Fitting a nanobody to the methionines and acids of a PIN-like protein

A methionine offers a flexible, oily surface, while an aspartate needs water or a polar partner. The helices and loops of this site on a bacterial DUF5615 family PIN-like protein set the two side by side, so a binder must cover one without stranding the other.

The target sequence: MRWLADECVSASLVAALRADGHDVLYVAEMAAGMSDADVVTMAATDGRLLLTEDKDFGELTVRFGRAVPGLVLLRIDPTNAKL

The starting nanobody (VHH): QVQLQESGGGLVQPGGSLRLSCAASGDISNIQLLGWYRQSPGKQRELVATITSSGSTAHVYSVKGRFTISRENAKNAWYLQMNSLKPEDTGVYYCHAAFPGRPESWGQGTQVTVSS

Residues are numbered sequentially along each chain, not by an antibody scheme. Every structure and binding outcome here is computed, not measured. Each design is built on the running best and compared with it.

Swapping in Q32Y and S56D is predicted to leave the nanobody a much weaker binder. In CDR1, Q32 lies against target A37 and T41 and hydrogen-bonds to D38, while S56 in CDR2 has no steady partner. The variant cannot be placed reliably, so either the bulky ring or the added acid could be responsible.

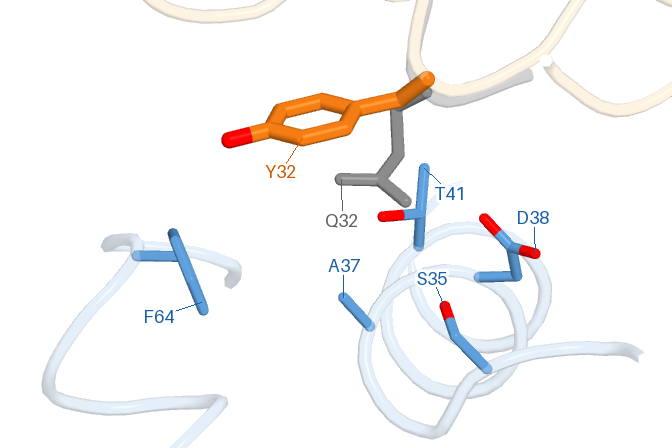
Q32Y overlaid on the earlier pose near target A37, D38 and T41, with the old side chain gray, the new one orange and target residues blue. The close-ups each come from a single predicted structure, whose polar contacts are dashed; the text counts only contacts that most of the models share.

For predicted binding, T52S is beneficial. The binder's T52 rests on target M34, whereas serine only grazes M34 and D38. Binder S56 gains a hydrogen bond to the target's G33 backbone, although S53 loses its side-chain bond to D38. Removing a methyl group may let CDR2 settle differently. This design becomes the running best.

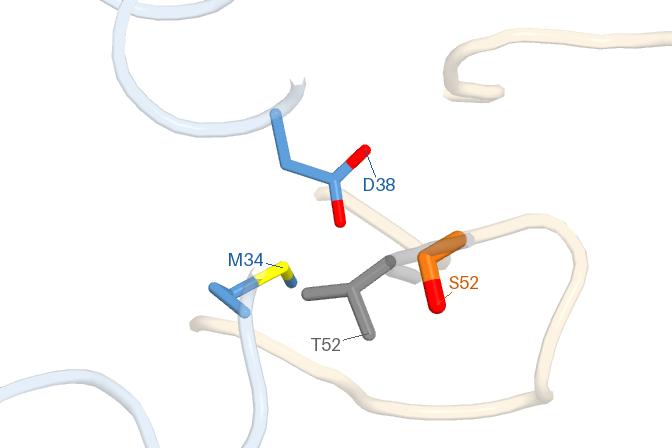
T52S beside target M34 and D38.

If L33I is applied, predicted binding goes down sharply. The binder's L33 leans on target D38 and T41, and with isoleucine no dependable pose emerges. The two side chains are isomers, so the likely problem is shape: isoleucine branches right next to the backbone.

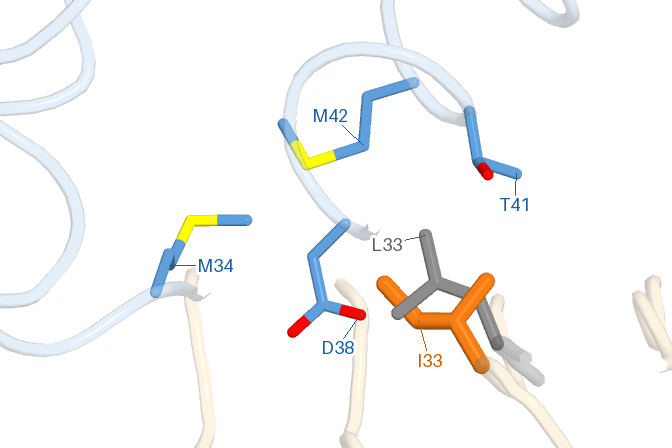
L33I among target M34, D38, T41 and M42.

Swapping in E104D leaves an about equally good binder in the model. In CDR3, E104 only brushes target T45, while the shorter aspartate forms a salt bridge with target R66. Possible offsets are the loss of binder S56's hydrogen bond and the approach of binder E46 to the like-charged target D23. The replacement is not kept.

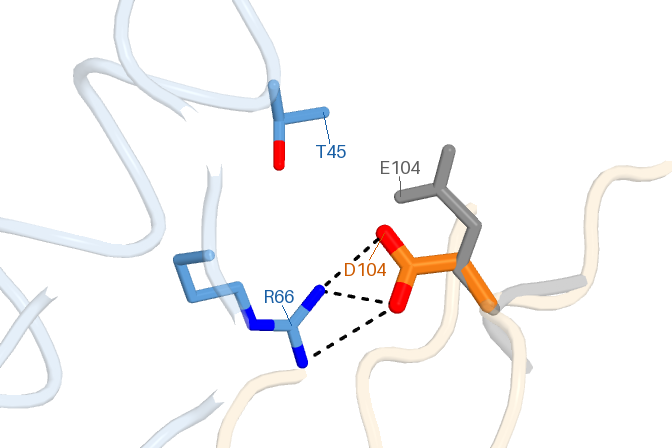
E104D near target T45 and R66.

The pair L33Y and T57D is strongly detrimental to predicted binding. It puts a large ring where the binder's leucine meets target D38 and T41, and an acid where its threonine skims target M30, A31, A32 and M34. No reliable pose remains to separate their effects.

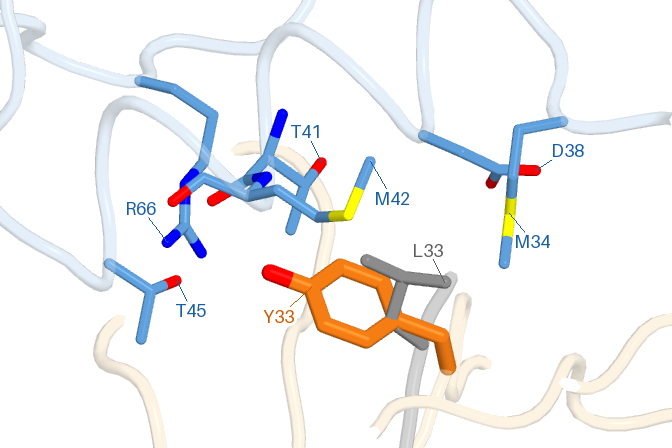
L33Y overlaid on the earlier pose near target D38, T41 and M42.

If A58V and A98L are applied, binding is expected to fall steeply. Binder A58 sits against target M30 and A31, and binder A98 lies at the edge of T41 and R66. Both replacements add bulk, so crowding is plausible, but the variant's placement is too uncertain to locate it.

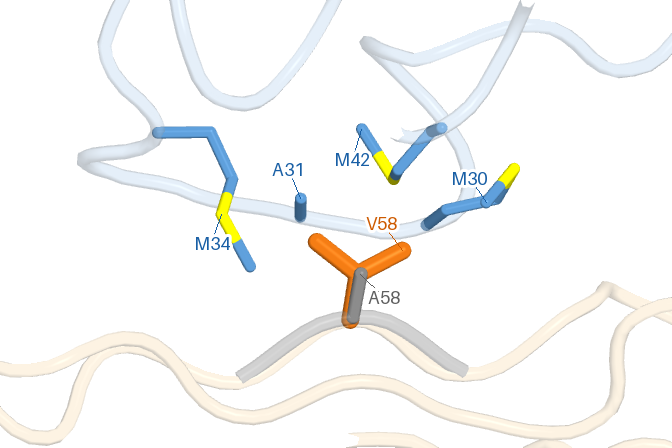
A58V overlaid on the earlier pose near target M30, A31 and M34.

Swapping in S56H and H59S gives a weaker predicted binder. Binder S56 hydrogen-bonds to the target's G33 backbone and touches M34, while H59 pairs backbone to backbone with target M30. Both new residues keep only glancing contact. Serine has the same backbone groups as histidine, so losing that pairing suggests the segment has shifted.

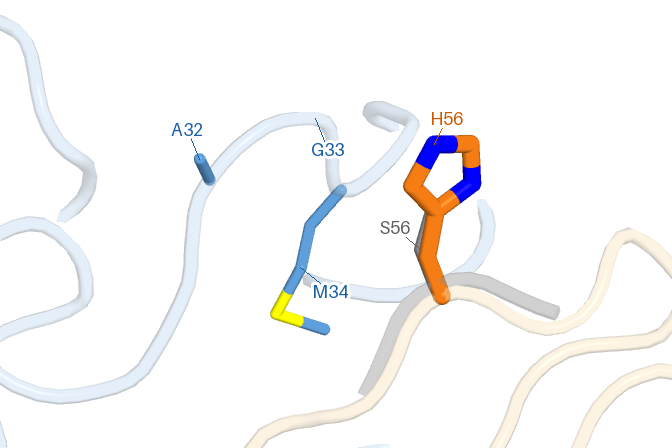
S56H beside target A32, G33 and M34.

For modelled binding, Q32K with T57N is very detrimental. Lysine might seem suited to target D38, but unlike the binder's glutamine it cannot accept hydrogen bonds. Asparagine meanwhile alters a binder position that only skims the target. Without a trustworthy pose, neither can be singled out.

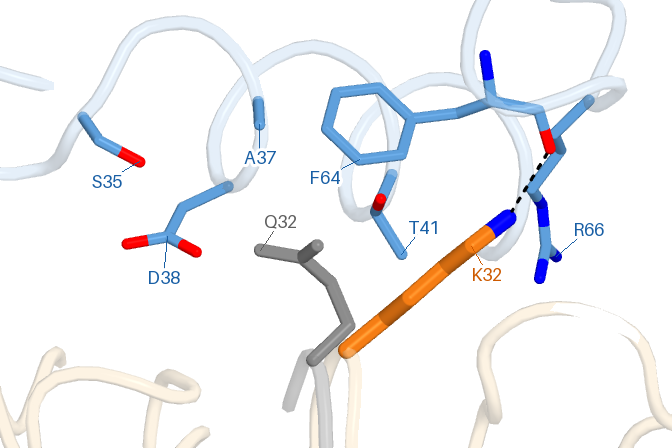
Q32K near target A37, D38, T41 and R66.

If S56P and P100D are applied, predicted binding goes up. Proline gives up serine's hydrogen bond but lies against target G33 and M34, and its ring may stiffen CDR2. Binder position 100 has no steady contact before or after. Binder Q32 gains hydrogen bonds to target T41 and the A37 backbone, and S52 closes on M34. The credit cannot be divided, and both replacements enter the running best.

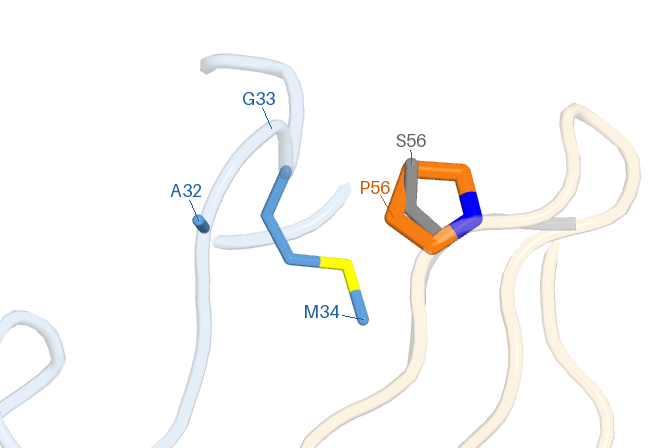
S56P beside target A32, G33 and M34.

Swapping in L33R is expected to leave a far weaker binder, with no convincing pose. The binder's leucine touches target D38, but a neighboring acid does not guarantee room for arginine. As with isoleucine, the result suggests a space that suits leucine's particular shape.

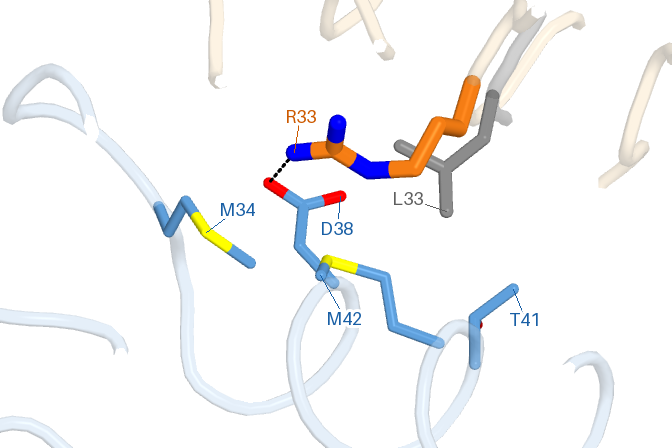
L33R among target M34, D38, T41 and M42.

Together, A58G and E104D are beneficial for predicted binding. Glycine reduces the binder's contact with target M30 and A31 to a light touch, D104 bridges to target R66, and binder L33 now reaches M34. E104D alone was neutral earlier, which points toward the glycine, though they may act jointly. Both are carried forward in the running best.

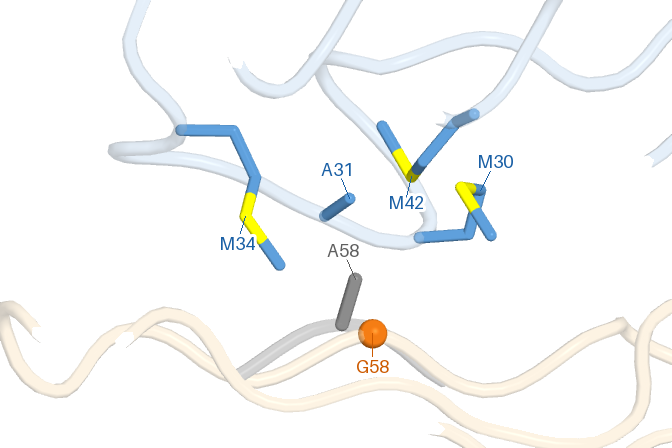
A58G near target M30, A31, M34 and M42.

If S52T is applied, restoring the original residue, modelled binding drops sharply. The binder's serine now touches target M34 and hydrogen-bonds to D38, whereas threonine keeps only the M34 contact. Binder L33, T50 and P56 also lose contacts, so the extra methyl seems to disturb a whole cluster.

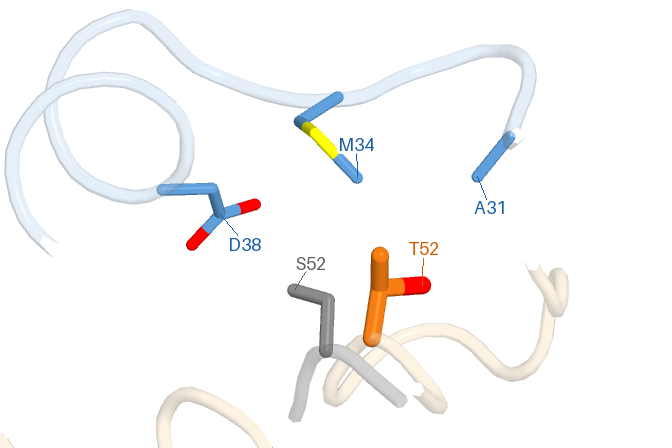
S52T near target A31, M34 and D38.

Swapping in G58K and D104A makes for a much weaker predicted binder, whose position is unresolved. One replacement puts a long, charged chain by target M30, A31 and M34, and the other removes the acid that pairs with target R66. Either could be costly.

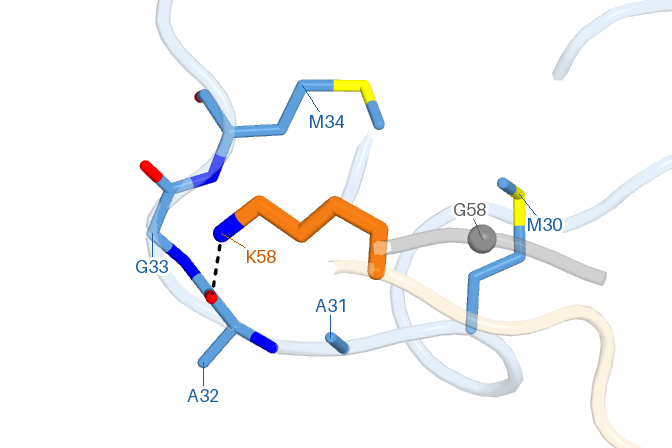
G58K beside the target stretch from M30 to M34.

For predicted binding, G58N is highly detrimental. Where glycine hardly meets the target, asparagine presses on M30 and M34 and hydrogen-bonds to the A31 backbone. Yet binder L33, S52 and P56 all lose their hold on M34. A side chain can apparently make good contacts of its own while displacing more valuable ones.

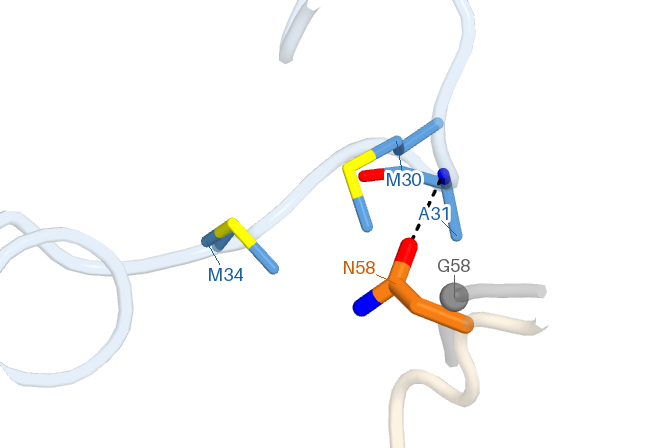
G58N near target M30, A31 and M34.

If T50V is applied, computed binding stays roughly flat. Valine keeps the binder threonine's contact with target M42 and adds M34, while binder Q44 loses target R2. The similar shapes of valine and threonine may explain the tolerance. The running best keeps T50.

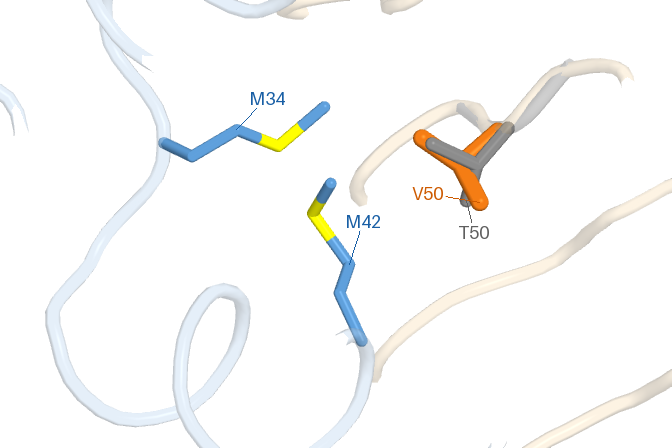
T50V beside target M34 and M42.

Swapping in S52R leaves a far weaker binder in the model. Arginine replaces serine's hydrogen bond to target D38 with a salt bridge, still touches M34 and bonds to the G33 backbone. However, binder L33 and P56 lose M34, and T50 loses M42. As with threonine, extra volume appears to cost the neighbors their fit.

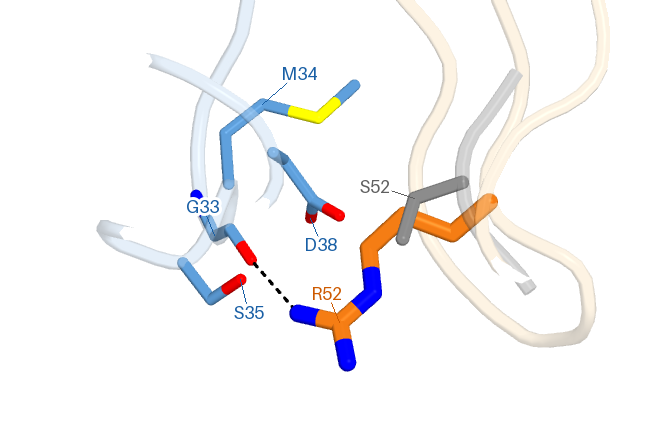
S52R near target G33, M34 and D38.

The combination of G58V and H59I is strongly detrimental to predicted binding. Valine contacts target M30, M34 and M42, but binder position 59 loses its backbone bond to M30, and binder L33 leaves M34. This fits crowding at position 58, although the isoleucine may contribute.

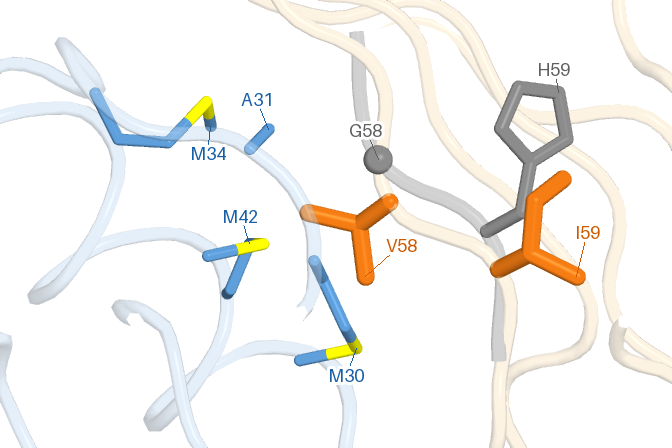
G58V and H59I near target M30, A31, M34 and M42.

If T57W and A98N are applied, binding is predicted to go down steeply. Binder T57 just reaches target M30, A31 and M34, and A98 just reaches T41 and R66. Light contact need not mean spare room, but with no credible pose the cause stays open.

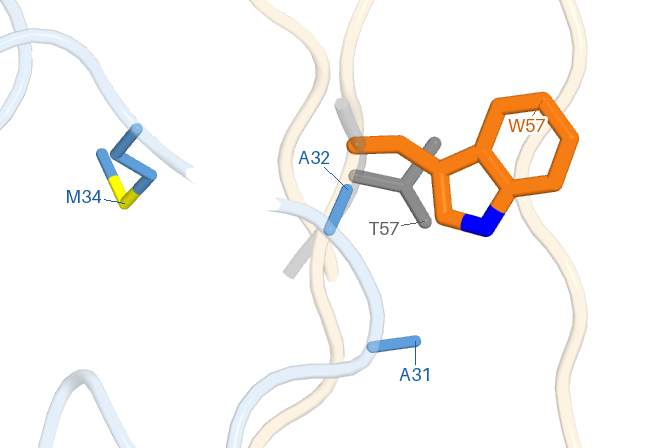
T57W near target A31, A32 and M34.

The best design overall carries T52S, S56P, A58G, P100D and E104D. It has a confidently modelled interface and is predicted to bind far better than the start.

Its sequence: QVQLQESGGGLVQPGGSLRLSCAASGDISNIQLLGWYRQSPGKQRELVATISSSGPTGHVYSVKGRFTISRENAKNAWYLQMNSLKPEDTGVYYCHAAFDGRPDSWGQGTQVTVSS

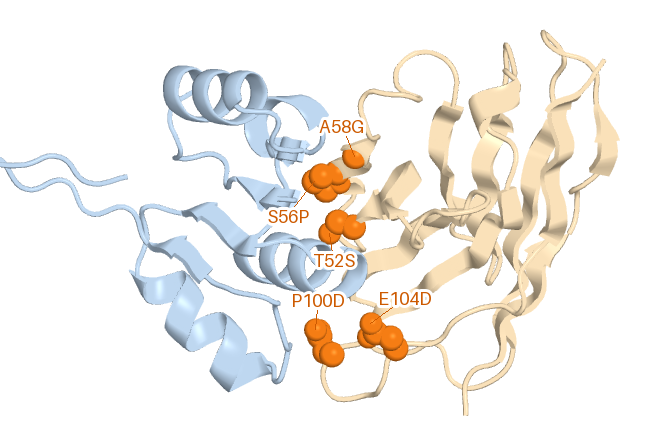
The final complex, with the target pale blue, the binder pale orange and side chains that differ from the start as orange spheres.

The predictions favor a binder that fits closely around target M34, using leucine at 33, a small serine at 52 that also bonds to D38, proline at 56 and glycine at 58. Binder position 50 covers target M42 with threonine or valine. Glutamine at 32 supplies hydrogen bonds to target A37, D38, T41 and R66, and the backbone at 59 pairs with M30. Aspartate at 104 bridges to R66, though it brought no clear gain alone.

Untested binder positions carry the rest of the modelled interface. Y37, L47, H96 and W106 cover the target's T45 and D46 between them, V60 meets L25, and Y61 offers a ring and hydrogen bonds around R18 and E29.

The predictions argue against added bulk at binder positions 52 and 58, and against reshaping or charging position 33. Above all, they disfavor buying a new hydrogen bond or salt bridge at the expense of the shared fit around the target's methionines.